Q: The target is urease accessory protein UreE from Acidianus: MRVTKKDNEEGRSVDGIIDVGWECLDSGKCRVKVMEEVLFIDVKDLRDGDIVIAEDGRRFRVRLKEEEVISLPIRDELSFTLGYIIGNFHSRVMIKERKVYAMAVPTLMERLSEFNAQKVKTKFMPNIELPIPYSVVLDFGQR

The starting minibinder is: MEKLKRMVAAHLEQPVDRNEYIHLMSGLQLFAAGLIDEGEPDTPDKLRQVAELADAVDEKFNQ

Predicted complex (target, then binder):
Amino acid sequence: MRVTKKDNEEGRSVDGIIDVGWECLDSGKCRVKVMEEVLFIDVKDLRDGDIVIAEDGRRFRVRLKEEEVISLPIRDELSFTLGYIIGNFHSRVMIKERKVYAMAVPTLMERLSEFNAQKVKTKFMPNIELPIPYSVVLDFGQR
Amino acid sequence: MEKLKRMVAAHLEQPVDRNEYIHLMSGLQLFAAGLIDEGEPDTPDKLRQVAELADAVDEKFNQ
Repeated sequence: MRVTKKDNEEGRSVDGIIDVGWECLDSGKCRVKVMEEVLFIDVKDLRDGDIVIAEDGRRFRVRLKEEEVISLPIRDELSFTLGYIIGNFHSRVMIKERKVYAMAVPTLMERLSEFNAQKVKTKFMPNIELPIPYSVVLDFGQR
Repeated sequence: MEKLKRMVAAHLEQPVDRNEYIHLMSGLQLFAAGLIDEGEPDTPDKLRQVAELADAVDEKFNQ
């Protein structure tokens, strides 16, 4: 069953909830199993809480799963060191409220253990990819 | 900022291959993101200095 449209019109009921990982929201494309049924999501600019419409007219609320992630404070030159280490893993990261979050993969956990990394479960929606294209790096001074 | 400049300069004493380029740029990017999150009045000037460091890394990589 394909799901290709958004409809965030309030006041209309939904037929179900689709729990998705961050990759689904990031690409707008994913395969999700709901009640023994496979849904193929292909929606531009898909966001947590969006309502999507399947080919059969059913409406589903998309809900971002919580993920087990690493949490570290961002400060001073430590931020450079952390980014240098994380860059080896080609990782997506989320920066929020003076902390950096990354997926809790075992090898990254080991490399960051000396920095008092904390493992937490939260909604993870990466807002920075390390490394980024060089052209994006040149725009730092404009922000 | 002076400590960051010294850290980057030390890395640039060696050749910068693609792997080292990725590590250095990722470090600079996270440092810059931290500055933006802090939002201090001197953040724009510091971001400009980070961009200069990124240019130096890129120049070394393309030698």

A: All structures and outcomes here are predicted rather than measured, so real binding may differ.

Q: The first step puts isoleucine in place of the binder's Met25, which only grazes the target's Val137. Does that leave affinity intact?

A: Yes, predicted affinity is intact. Isoleucine grazes Val137 too, so this hydrophobic swap probably changes little. The starting sequence remains the working design.

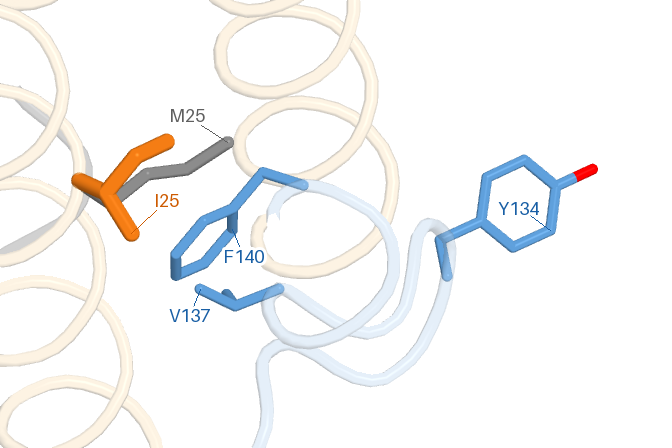
Isoleucine (orange) in place of Met25 (gray), with target Tyr134, Val137 and Phe140 in blue. Here and below, any dashes link polar atoms that lie close in one sampled model; the discussion ignores those that don't recur across predictions.

Q: Next, isoleucine replaces Tyr21, which brushes target Tyr134, and aspartate replaces Ser26, which rests on target Leu130. What affinity change is expected?

A: None to speak of, so neither is kept. Ile21 has no lasting contact, while Asp26 touches target Leu130 and Pro131 and hydrogen-bonds to the Ile132 backbone. Losses elsewhere, including a hydrogen bond from binder His23, may offset that gain.

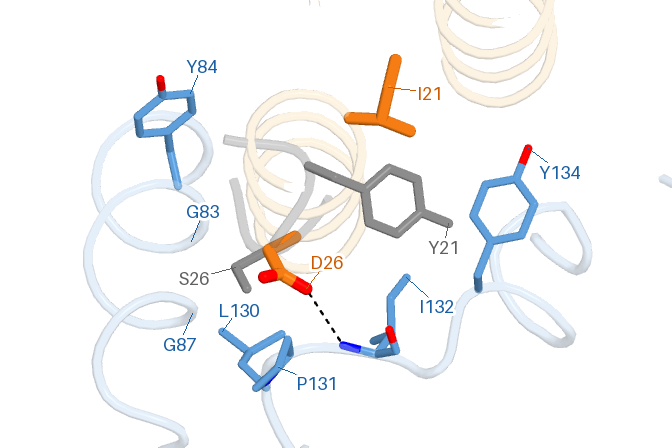
Aspartate in place of Ser26 and isoleucine in place of Tyr21, with target Leu130, Pro131, Ile132 and Tyr134.

Q: Binder Gln29 lies against target Leu130, Ile132 and Phe140. Does arginine in its place reduce the binder's hold?

A: No, the predicted hold becomes firmer, and Arg29 joins the working design. It stays against target Leu130 and hydrogen-bonds to the Glu129 backbone. Arginine's long reach to that backbone plausibly outweighs the contacts given up.

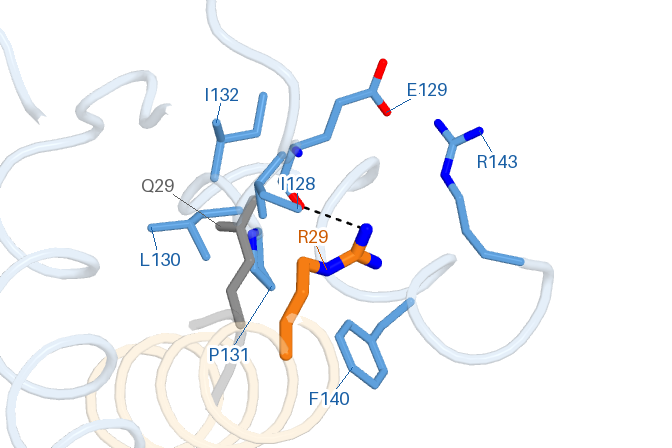
Arginine in place of Gln29, with target Glu129, Leu130, Ile132 and Phe140.

Q: Binder Leu4 sits on target Phe80, and binder Glu20 touches and hydrogen-bonds to target Tyr84. What happens with asparagine in place of Leu4 and tryptophan in place of Glu20?

A: Binding likely goes down sharply, and both are dropped. No reliable bound arrangement emerges, so the new contacts are unknown. A polar group against Phe80 or a bulky ring beside Tyr84 could be responsible.

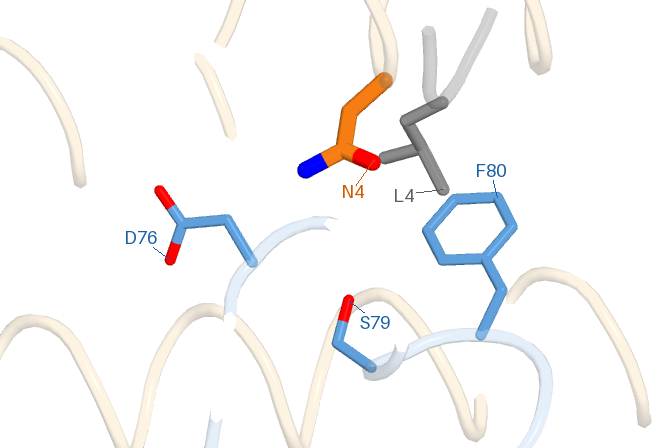
Asparagine in place of Leu4, with target Asp76, Ser79 and Phe80.

Q: Now tyrosine replaces that same Glu20, and threonine replaces Phe31, which lies across target Asp76, Glu77, Ser79 and Phe80. Which way does affinity shift?

A: Downward; affinity likely drops, and neither is kept. Tyr20 touches target Tyr84 without the hydrogen bond, and Thr31 trades broad packing for a hydrogen bond to the target's Phe80 backbone. Either loss could matter.

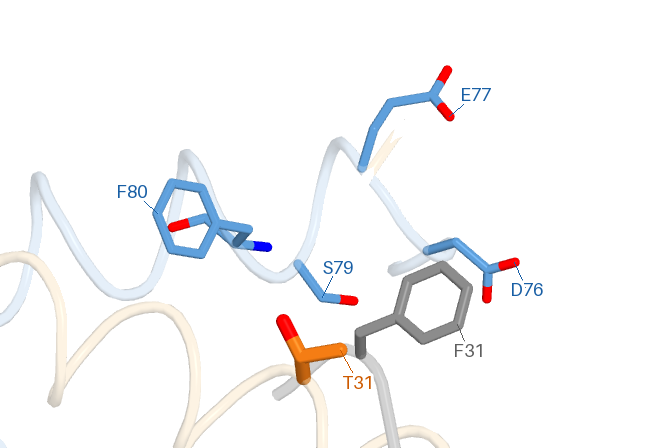
Threonine in place of Phe31, with target Asp76, Glu77, Ser79 and Phe80.

Q: Binder His23 nestles against target Tyr84 and Asn88, hydrogen-bonding to Asn88 and the Tyr84 backbone. If we put glutamine there, do we lose affinity?

A: No, we are predicted to gain it, and Gln23 is carried forward. It keeps the packing and the backbone bond but loses the bond to Asn88. The contacts alone don't explain the gain.

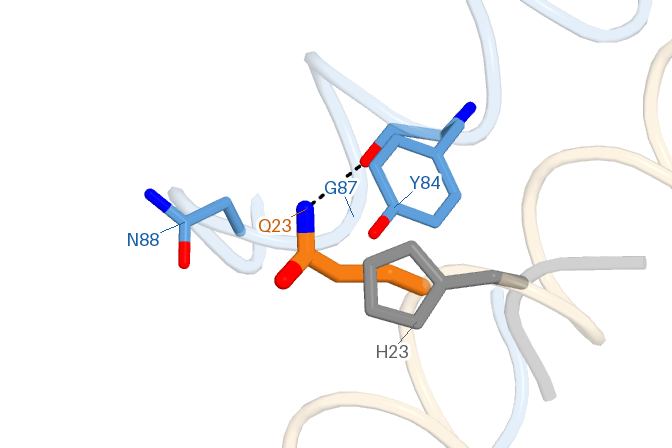
Glutamine in place of His23, with target Tyr84, Gly87 and Asn88.

Q: Binder Leu30 fits among target Leu82, Gly83, Ile95 and Val100. Does serine in its place leave affinity intact?

A: No, predicted affinity drops steeply, so leucine stays. Ser30 only skims the site, probably being too small and polar for this largely hydrophobic pocket.

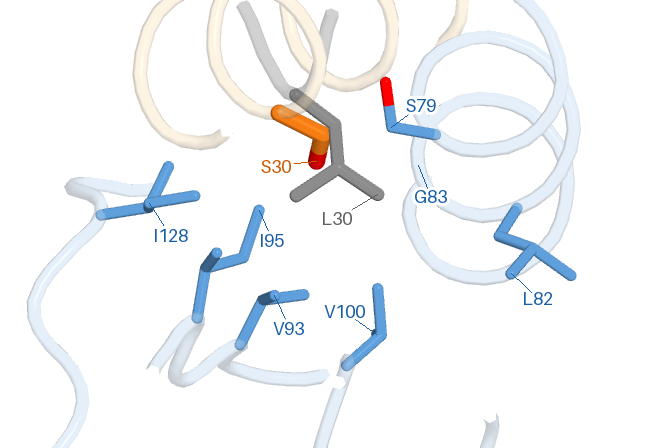
Serine in place of Leu30, with target Leu82, Gly83, Ile95 and Val100.

Q: What change is expected from isoleucine in place of Ala51, which just reaches target Phe140?

A: Essentially none, and it is not kept. Ile51 makes no stable target contact, and binder Leu28, Val50 and Ala54 come away from Phe140, suggesting that those contacts contribute little.

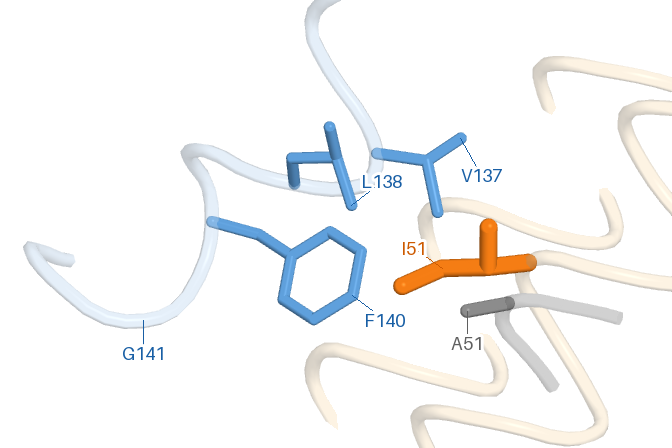
Isoleucine in place of Ala51, with target Val137, Leu138 and Phe140.

Q: Does lysine in place of that same Ala51 loosen the hold?

A: No, the modelled hold is unaffected, and alanine stays. Lys51 also only grazes target Phe140. The position seems too peripheral for size or charge to count for much.

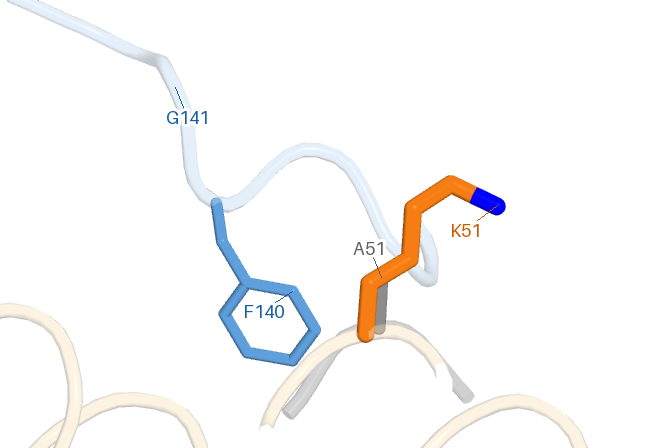
Lysine in place of Ala51, with target Phe140 and Gly141.

Q: What happens to binding with tryptophan in place of Ala54, which leans on target Phe140?

A: It likely stays put, and the working design is unchanged. Trp54 meets target Ile132 instead, while binder Asn19 loses a hydrogen bond to target Asn88. Gains and losses may roughly cancel.

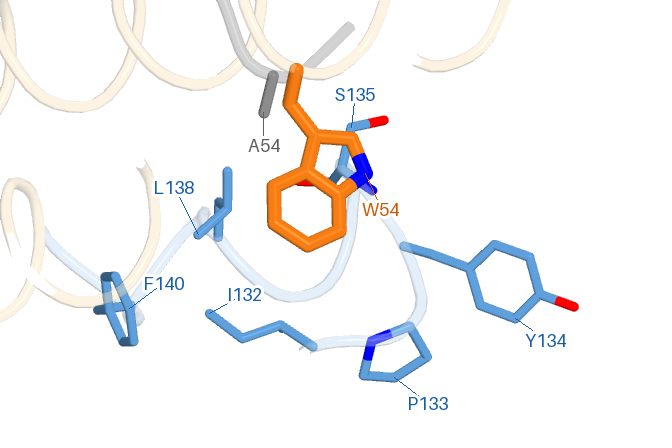
Tryptophan in place of Ala54, with target Ile132, Tyr134 and Phe140.

Q: Binder Asp37 touches target Ile95 and hydrogen-bonds to the Arg98 backbone, while binder Val50 touches target Phe140. Which way does affinity move with tyrosine in place of Asp37 and isoleucine in place of Val50?

A: Likely downward, so both are discarded. Tyr37 lies against Ile95 and Arg98 without the hydrogen bond, and Ile50 still meets Phe140. Binder Asn19, Phe31 and Ala33 also lose contacts, which may contribute, but neither mutation can be singled out.

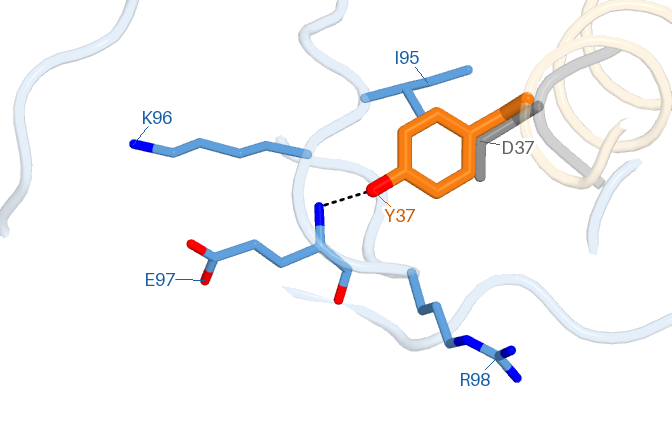
Tyrosine in place of Asp37, with target Ile95 and Arg98.

Q: If we put glutamate in place of that Asp37, and threonine in place of Asp58, which has no stable target contact in the working design, do we lose affinity?

A: No, predicted affinity rises, and both are kept. Glu37 still touches target Ile95 but lacks the backbone bond, Thr58 makes no lasting contact, and binder Glu38 loses its salt bridge to target Arg98. These contacts don't account for the gain. They do suggest that losing the backbone bond is not enough to explain the previous step.

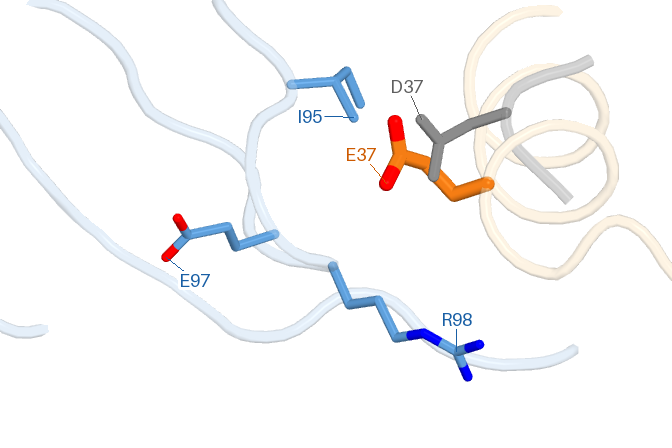
Glutamate in place of Asp37, with target Ile95, Glu97 and Arg98.

Q: Leucine now replaces Met7, which spans target Glu77 and Phe80, and serine replaces Tyr21, currently against target Val136. Is affinity left intact?

A: No, computed affinity drops, and neither is kept. Leu7 retains only Phe80, and Ser21 just brushes target Leu138. Despite new contacts elsewhere, binder Val8 and His11 leave target Phe80 and Tyr84, respectively. Poorer packing from either shorter side chain may be the cause.

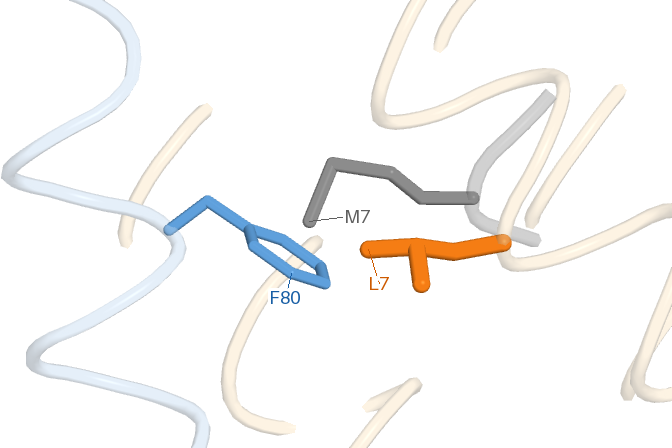
Leucine in place of Met7, with target Phe80 and the old binder overlaid on the new pose.

Q: Binder Gly27 lightly touches target Ser79, Phe80, Gly83 and Tyr84, while binder Glu59 has no regular target partner. What change is expected from tryptophan in place of Gly27 and lysine in place of Glu59?

A: A large decrease, so both are rejected. The complex is too uncertain to read contacts from. Tryptophan probably cannot fit where glycine lets the binder and target helices approach closely, though this step doesn't isolate it.

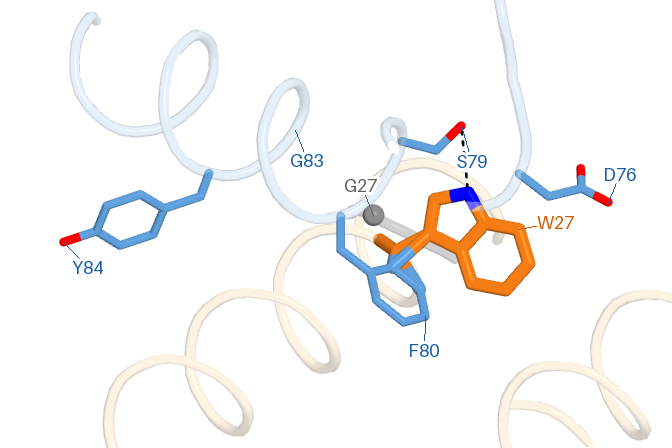
Tryptophan in place of Gly27, with target Ser79, Phe80, Gly83 and Tyr84.

Q: Does lysine in place of Arg18, which rests on target Pro133, weaken the hold?

A: No, the predicted hold is about the same, and arginine stays. Lys18 has no persistent target contact, so the contact with Pro133 appears dispensable.

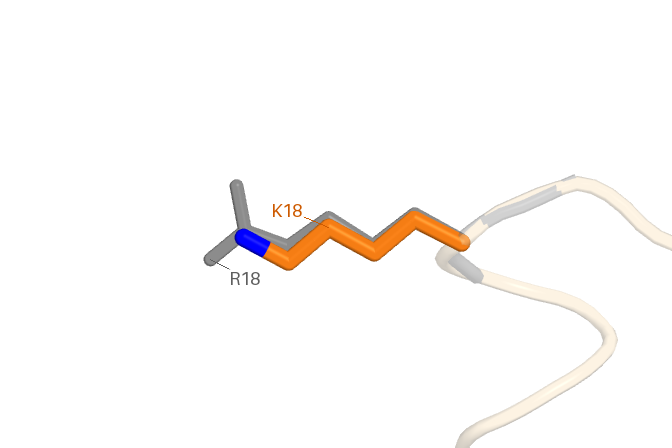
Lysine in place of Arg18, with the old binder overlaid on the new pose and no target residue near enough to draw.

Q: What happens with alanine in place of Leu30, now surrounded by target Ser79, Leu82, Gly83, Ile95 and Val100?

A: Binding likely falls a long way, so leucine stays. Ala30 only skims Ser79 and Gly83. Since nonpolar alanine suffers as serine does, the pocket seems to need hydrophobic bulk.

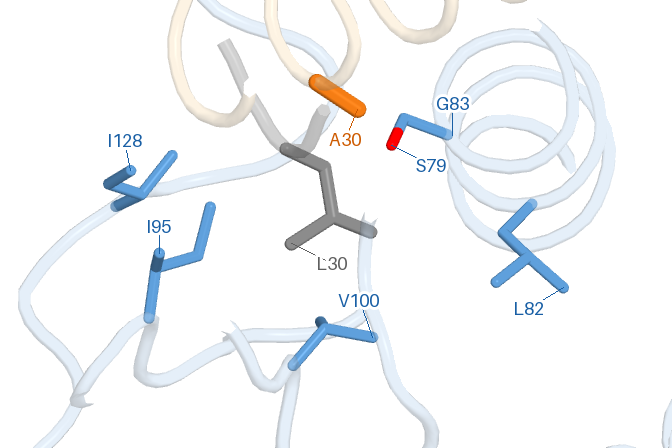
Alanine in place of Leu30, with target Ser79, Leu82, Gly83, Ile95 and Val100.

Q: Which design comes out best overall?

A: The one with arginine in place of Gln29, glutamine in place of His23, glutamate in place of Asp37 and threonine in place of Asp58. It is predicted to bind far better than the start, with a confidently modelled interface.

Its sequence is: MEKLKRMVAAHLEQPVDRNEYIQLMSGLRLFAAGLIEEGEPDTPDKLRQVAELADAVTEKFNQ

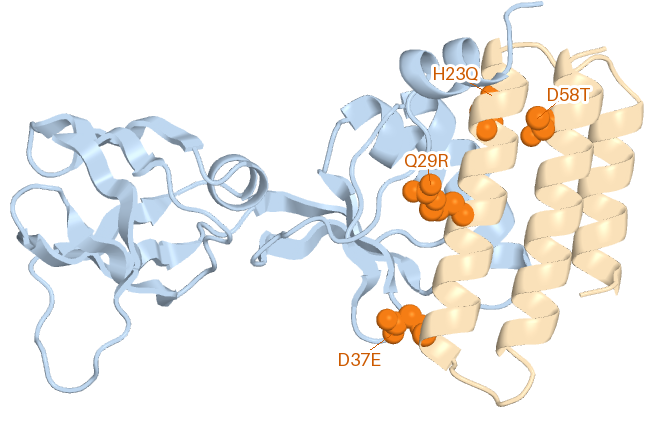
The whole final complex, with the target pale blue, the binder pale orange and the mutated side chains as orange spheres.

Q: What does this target want from a binder?

A: The predictions favor an interface built on the binder's second helix. The clearest requirement is a sizeable hydrophobic side chain at position 30, where leucine fills the pocket formed by target Leu82, Gly83, Ile95 and Val100. Arg29 and Gln23 each improve predicted binding as single mutations, and they hydrogen-bond to the target backbone at Glu129 and Tyr84, respectively.

Less certainly, because the evidence comes from paired mutations, the predictions favor covering target Phe80 with the binder's hydrophobic Leu4, Met7 and Phe31, and keeping binder Glu20 bonded to target Tyr84. They also favor the binder's aromatic Tyr21, its tiny Gly27, and Glu37 together with Thr58. The swaps at binder positions 18, 25, 51 and 54 make little predicted difference.

Above all, the predictions argue against shrinking Leu30. They also warn against crowding binder positions 20 and 27 with large rings, or thinning the hydrophobic cover over target Phe80.